# Reshaping a minibinder against a Brevundimonas head-tail adaptor protein

This site on the Brevundimonas head-tail adaptor protein posed a problem of mixed chemistry. A largely nonpolar helical face lay beside strands and a loop bearing arginine and lysine, so an 86-residue helical minibinder had to meet greasy surface and positive charge side by side.

Target sequence: MMSFAGRVARMQDAVFQTLGEDADWAGFPDPVRVRYREFDAVEGFGGSQVLVADRVIMVRRSEIQSPVDGDLVVLVASGRRFRVTGDPKIDRKGRWVCVVAEE

Starting binder sequence: NRGMSVRELTRELVRRLEAVIEAYERGEPISEASDRLLEVLRVYAEKIGPPAQTIADLLEEAKGDRYEMYVLSKMALQVMRELAAR

Computed backbone of the complex, before any changes:
């Protein structure tokens, strides 16, 4: 019998399968499912606000156990290349949230 | 604001998920149905805690994305219906 928590975990897996995309991560032999997202952020510079887009790549901890600063992530379909910047953070849903910079 | 029981919230959540899905499938705007869904989902997640909070987080992230909101609403509806069948 699957618990509520188990059903929700399956839902998150389905989200990555349906709404995610394949990526090559830092020399791992097989592609992993990631979600690429852009978030608007507001930055203060000398008393002015500047809108800066944050780019993140999210990957389940079950697929990448320890992402690190400098990891190369290549989105397979587009060929777009990103570097993980700073320390990735794990969220309460078990996803690594990696801020990235496009190369 | 809701003083609704968990059972009442579950029924309302199912109805609001269905409304988003139906509007999408008819080619209609989903913004109003989505806002009404998220309103109930926040209350439900506050009352239930972590598993429901994950559902709420996923749908909140989809706000403003018509296709993602549809896909996530269908997935959440499946989960809610399976719970009700037990």
């Amino acid at each position: 019998m699957m618990s509520f928590a188990g059903r929700v975990a399956r839902m998150q897996d389905a989200v990555f399968q349906t709404l995610g995309e394949d990526a090559d991560w830092a020399g791992f032999p097989d592609p992993v499912r990631v979600r690429y997202r852009e978030f608007d952020a507001v930055e203060g510079f000398g008393g002015s606000q500047v809108l800066v887009a944050d780019r993140v790549i999210m990957v389940r901890r079950s697929e990448i156990q320890s992402p690190v600063d400098g990891d190369l992530v290549v989105l397979v379909a587009s060929g777009r290349r990103f570097r993980v910047t700073g320390d990735p953070k794990i969220d309460r849903k078990g996803r690594w949230v990696c801020v990235v910079a496009e190369e | 604001n809701r003083g609704m029981s968990v059972r009442e919230l579950t029924r309302e959540l199912v109805r609001r998920l269905e409304a988003v899905i139906e509007a999408y499938e008819r080619g209609e705007p989903i913004s109003e149905a989505s806002d009404r869904l998220l309103e109930v989902l926040r209350v439900y997640a506050e009352k239930i805690g972590p598993p429901a909070q994950t559902i709420a987080d996923l749908l909140e992230e989809a706000k403003g994305d018509r296709y993602e909101m549809y896909v996530l609403s269908k997935m959440a509806l499946q989960v809610m219906r399976e719970l009700a069948a037990r």

Binder helices 3 and 4 formed the starting interface, covering the target's helical face from Phe4 to Leu19 and reaching its Arg35, Arg37, Arg92, Lys93 and Arg95. A script chose the swaps, and each candidate was built from and compared with the current lead, initially the starting design. All structures and outcomes were computed, and none was confirmed by experiment.

## M75N

Binder Met75, in helix 4, lay against target Met11, Ala14, Val15 and Thr18. Swapping it for asparagine was predicted to weaken binding, and the starting design stayed the lead. The candidate could not be placed reliably on the target, so its contacts were unknown. A short, polar amide probably suited this mostly nonpolar patch poorly, since it would shed water with few hydrogen bonds on offer in return.

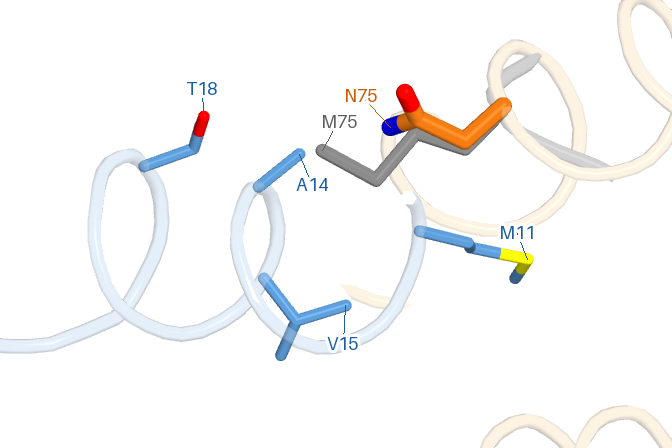
M75N laid onto the earlier design's pose, with the old side chain in gray, the new one in orange, and target Met11, Ala14, Val15 and Thr18 in blue. Throughout, dashed lines are the polar contacts of just the one model drawn; the discussion ignores those that don't recur across predictions.

## R15K

Arg15, in binder helix 1, had no consistent contact with the target and became lysine. Predicted affinity was essentially unchanged, and the swap was not kept. Lysine preserved the charge and likewise found no partner.

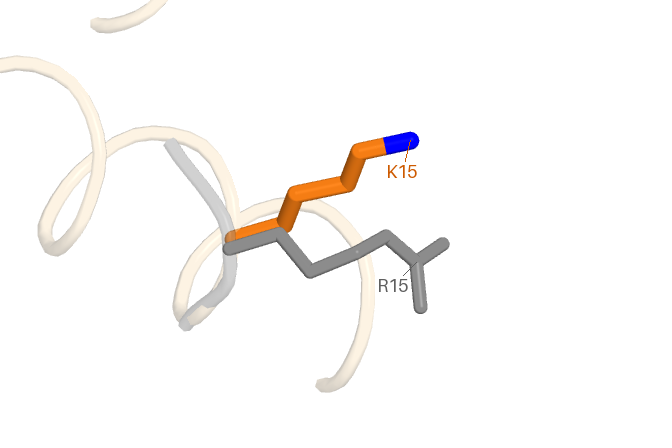
R15K, with no target residue near enough to draw.

## M75L

Binder Met75, still resting on target Met11, Ala14, Val15 and Thr18, was changed to leucine. Predicted affinity increased greatly, and this candidate became the current lead.

Leu75 kept target Met11, Ala14 and Val15 but did not reach Thr18. Binder Ile55 and Ala76 now met target Met11 and binder Val79 met target Arg7, while binder Gln53 stopped leaning on target Arg92. The compact, branched side chain may have let its neighbours settle closer in this design while keeping the patch covered with nonpolar atoms.

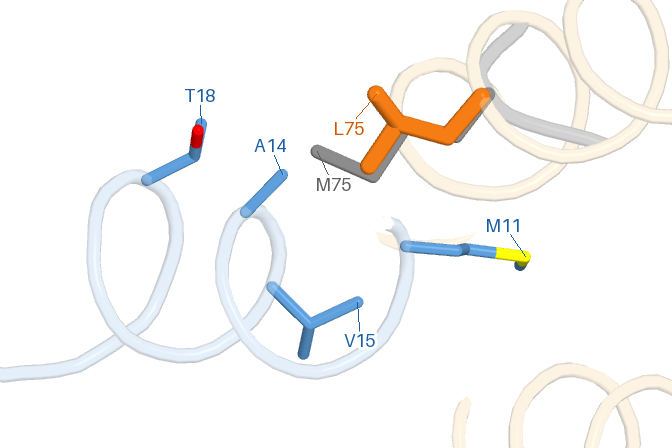
M75L beside target Met11, Ala14, Val15 and Thr18.

## P50K+E68Y

Binder Pro50, in helix 3, had no regular partner, whereas Glu68, in helix 4, touched target Leu19 and formed salt bridges with target Arg35 and Arg37. With lysine and tyrosine in their places, the candidate scored below the current lead and was dropped.

Lys50 only grazed target Arg92. Tyr68 lay against target Leu19 and Arg35 and hydrogen-bonded to the latter, but a neutral ring cannot form salt bridges. Links from binder Asp57, Glu61 and Val79 to target Lys93, Arg37 and Met11, respectively, were also lost. Making the binder more positive beside a basic patch was a plausible cause, though neither swap was tested alone.

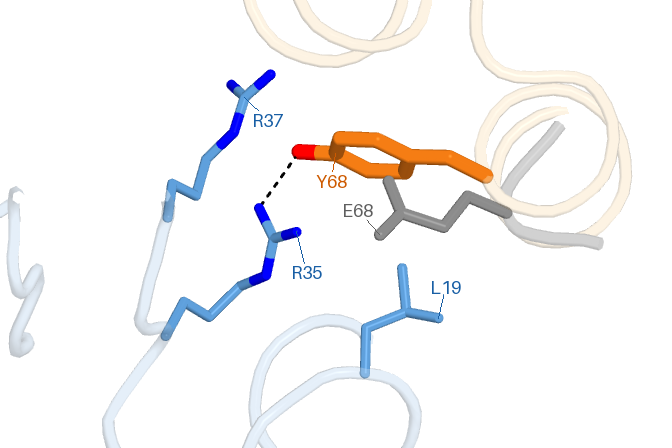
E68Y with target Leu19, Arg35 and Arg37.

## L83W+R86Q

Binder Leu83, in helix 4, touched target Phe4, and the binder's terminal Arg86 touched target Met1 while sitting near the like charge of target Arg7. Changing them to tryptophan and glutamine was predicted to improve binding, and both swaps were carried forward.

Trp83 spread across target Ser3, Phe4 and Arg7, and binder Met80 joined it at Phe4. Gln86 still touched target Met1. The broader ring, the relief of charge repulsion, or both could have been responsible.

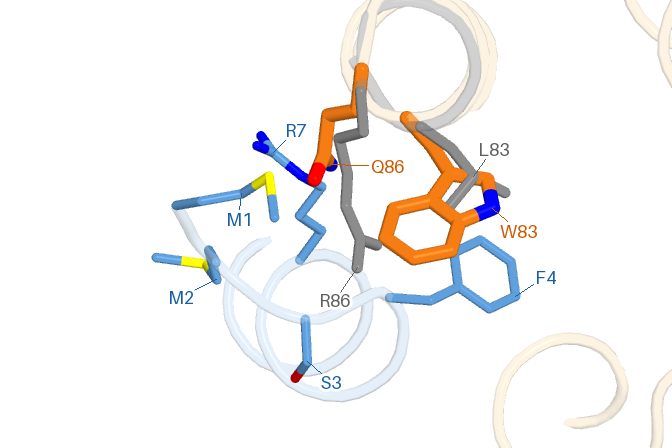
L83W and R86Q with target Met1, Met2, Ser3, Phe4 and Arg7.

## S31E+I48V

Both swaps fell in binder helix 2, where Ser31 had no lasting target contact and Ile48 just brushed target Phe4. The candidate scored level with the current lead and was set aside. Glu31 found no partner and Val48 remained marginal, consistent with both lying outside the core of the interface.

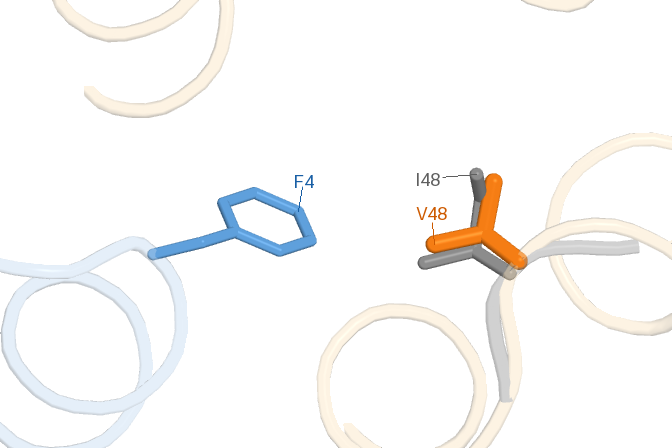
I48V near target Phe4.

## S31E

Binder Ser31, away from the interface, was next changed to glutamate alone. The swap was predicted to be harmless but brought no gain, so the lead stood. The new acid formed no stable contact, suggesting that negative charge did little without a basic partner in reach.

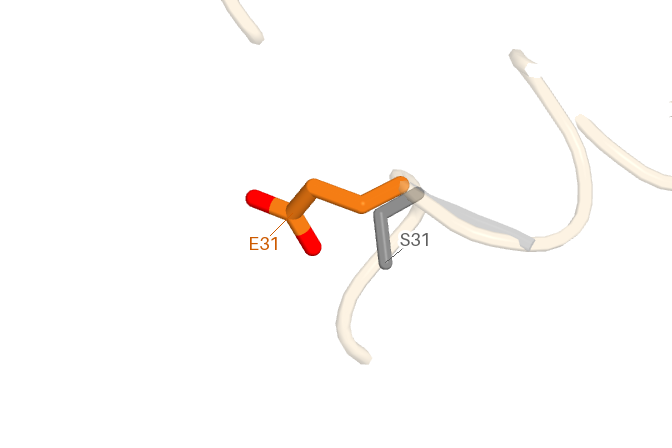
S31E, with no target residue close enough to show.

## P51Q+E61D

In binder helix 3, Pro51 rested on target Phe4 and Ala5, while Glu61 made salt bridges with target Lys93 and Arg95 and a backbone hydrogen bond with target Arg37. Glutamine and aspartate at these positions were predicted to impair binding severely, and were rejected.

Both new residues kept those contacts, and binder Leu58 even gained target Met11, so the contacts did not explain the drop. Losing proline's backbone restraint or shortening the acid's reach might have mattered.

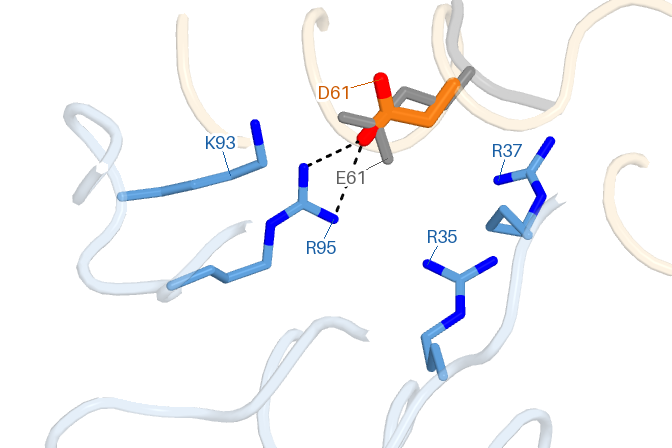
E61D among target Arg35, Arg37, Lys93 and Arg95.

## A56L

Ala56 sat in binder helix 3 without engaging the target. Replacing it with leucine left predicted affinity about the same, and alanine was retained. Leu56 did not engage the target either, so its extra nonpolar bulk apparently went unused.

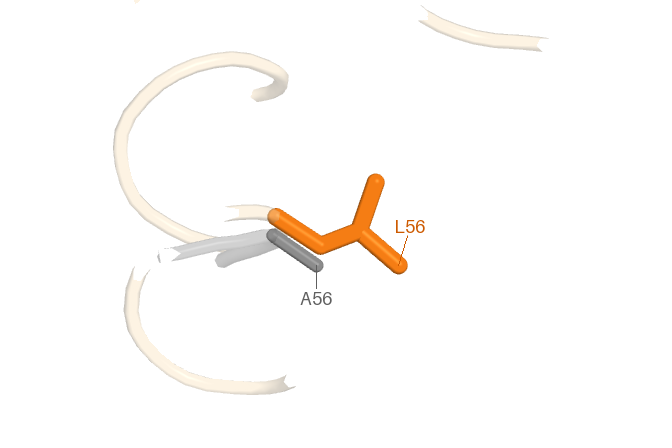
A56L, with no target residue within drawing range.

## L75M

Binder Leu75, in contact with target Met11, Ala14 and Val15, was returned to methionine. The candidate scored about even with the current lead, which kept leucine.

Met75 regained target Thr18, while binder Val71 lost it. The contacts did not explain why reversing a large gain cost so little. The lead now carried Trp83 and Gln86, so leucine's advantage may have depended on the rest of the interface.

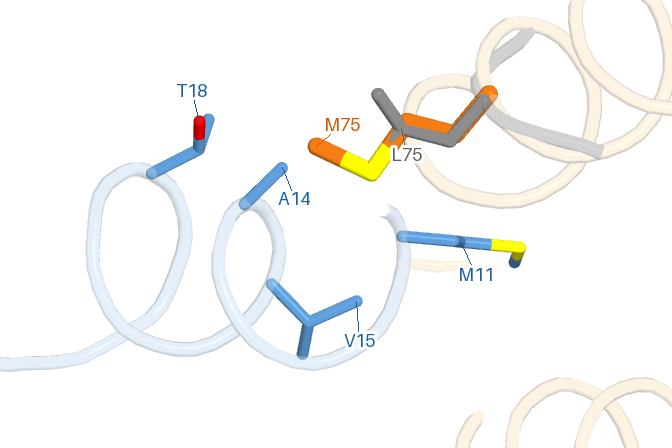
L75M against target Met11, Ala14, Val15 and Thr18.

## A33L+I48V

In binder helix 2, Ala33 had no steady partner and Ile48 skimmed target Phe4. Swaps to leucine and valine were predicted to be neutral and were not adopted. Leu33 stayed off the target and Val48 still only skimmed it. Binder Glu61 gained a salt bridge with target Arg35, without evident benefit.

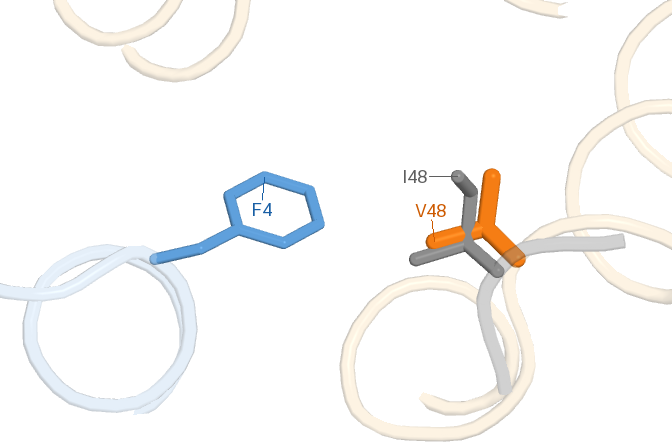
I48V beside target Phe4.

## I48T+I55V

Binder Ile48, at the fringe of target Phe4, became threonine, and Ile55, which lay in helix 3 against target Phe4, Val8 and Met11, became valine. Predicted affinity hardly moved, and the lead was unchanged.

Both positions lost target Phe4, but Val55 held on to Val8 and Met11. Other binder residues, including Trp83, probably covered the phenyl ring well enough to absorb the loss.

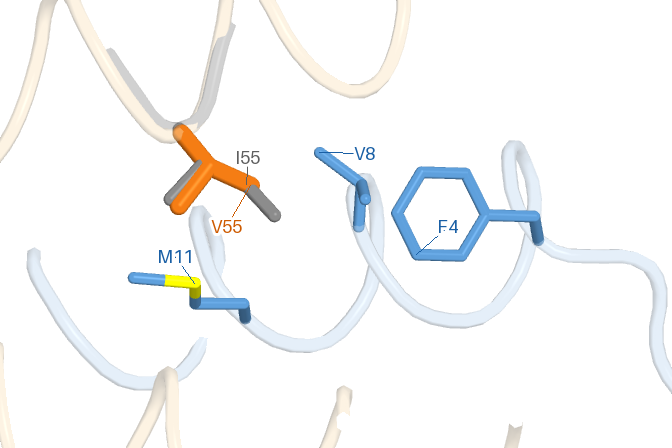
I55V with target Phe4, Val8 and Met11.

## L58N+Q86R

Binder Leu58, in helix 3, leaned on target Lys93, and binder Gln86 touched target Met1. Introducing asparagine and restoring arginine was predicted to be harmful, so neither was kept.

Asn58 hydrogen-bonded to target Gln12, Arg86 stayed on target Met1, and binder Glu82 gained a salt bridge with target Arg10. However, binder Ile55 lost target Met11, and binder Asp57 lost its salt bridge with target Lys93. The new polar contacts may not have repaid these losses, though the restored positive charge could also have contributed.

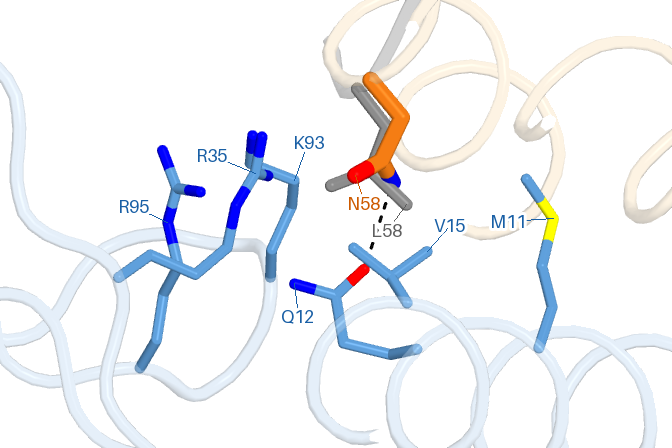
L58N with target Met11, Gln12, Val15, Arg35, Lys93 and Arg95.

## E61W

Tryptophan replaced binder Glu61, the salt-bridge partner of target Lys93 and Arg95 and backbone partner of target Arg37. Predicted affinity decreased, and glutamate stayed.

Trp61 kept the backbone hydrogen bond and lay against target Arg35, Arg37 and Met58, while binder Leu58 and Lys63 gained contacts. But the salt bridges at position 61 were gone, and binder Asp57 lost its packing against target Lys93 and sat near the like-charged target Asp91. Charge pairing seemed to be worth more here than added surface.

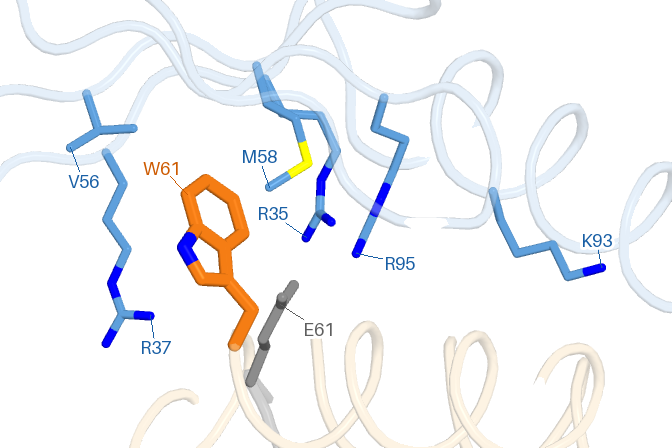
E61W among target Arg35, Arg37, Val56, Met58, Lys93 and Arg95.

## E82M

Binder Glu82, in helix 4, lay along target Arg7 and formed a salt bridge with it. The methionine candidate scored below the current lead and was discarded. Met82 still lay along the arginine but could not pair with its charge, which pointed to the salt bridge as the useful part of this contact.

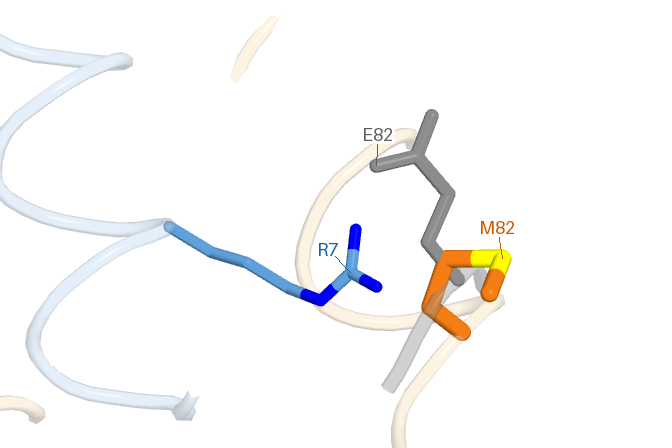
E82M next to target Arg7.

## A52F+W83I

Binder Ala52, in helix 3, made only glancing contact with target Phe4, while binder Trp83 covered target Ser3, Phe4 and Arg7. Swapping them for phenylalanine and isoleucine was predicted to weaken binding sharply, and the lead held.

Phe52 met target Phe4, but Ile83 kept only that same residue, giving up Ser3 and Arg7. Losing the broad indole was a plausible cause, in line with the earlier gain when it arrived. Crowding by Phe52 could not be excluded.

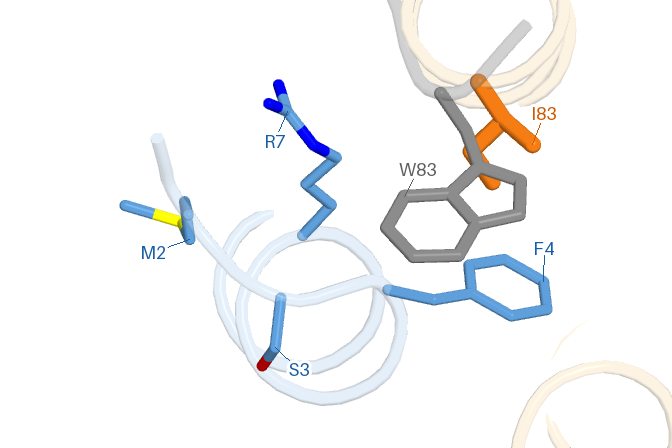
W83I with target Met2, Ser3, Phe4 and Arg7.

## V79I+Q86F

Binder Val79, in helix 4, nestled among target Phe4, Arg7 and Met11, and binder Gln86 touched target Met1. With isoleucine and phenylalanine there, the candidate scored far below the current lead and was not kept.

Ile79 added target Val8, while Phe86 made no lasting contact. Binder Leu75, Ala76 and Trp83 lost target Val15, Met11 and Ser3, respectively, although binder Leu58 and Glu61 gained contacts. The larger residue at 79 may have wedged helix 4 away from the target, but its effect could not be separated from that of Phe86.

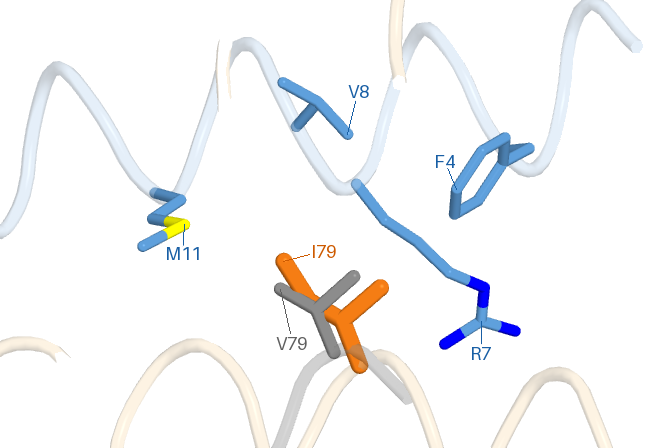
V79I among target Phe4, Arg7, Val8 and Met11.

## The final design

The best design carried M75L+L83W+R86Q. It scored far above the start, and its interface was predicted with confidence.

Final binder sequence: NRGMSVRELTRELVRRLEAVIEAYERGEPISEASDRLLEVLRVYAEKIGPPAQTIADLLEEAKGDRYEMYVLSKLALQVMREWAAQ

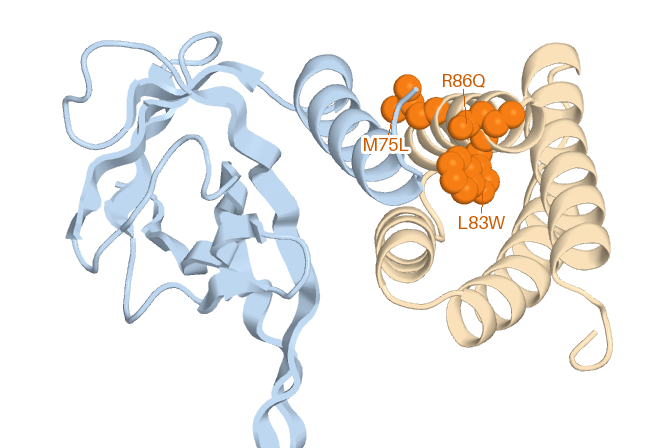
The whole final complex, with the target in pale blue, the binder in pale orange, and side chains that differ from the start as orange spheres.

## What this target wants from a binder

The predictions favored a closely fitted nonpolar surface over the target helix from Phe4 to Leu19, supplied mainly by binder Pro51, Thr54, Ile55, Tyr67, Val71, Leu72, Leu75, Ala76, Val79, Met80 and Trp83. Position 75 called for a hydrophobic side chain, with leucine far ahead of methionine in one background and level with it in another. A broad aromatic at 83, a small valine at 79 and a neutral glutamine at 86 were also favored, though only paired swaps tested them.

Around that surface, the predictions favored acids within reach of the target's bases: binder Asp57 with target Arg92 and Lys93, Glu61 with target Lys93 and Arg95, Glu68 with target Arg35 and Arg37, and Glu82 with target Arg7. Single swaps supported this most directly at 61 and 82.

The changes to avoid were a short polar residue at 75 and the exchange of paired acids for neutral bulk. Paired swaps also cast suspicion on replacing binder Pro51, shortening Glu61, making position 58 polar, and enlarging 52 or 79. The swaps tried at binder positions 15, 31, 33, 48 and 56, on or beyond the edge of the interface, left predicted affinity about where it was.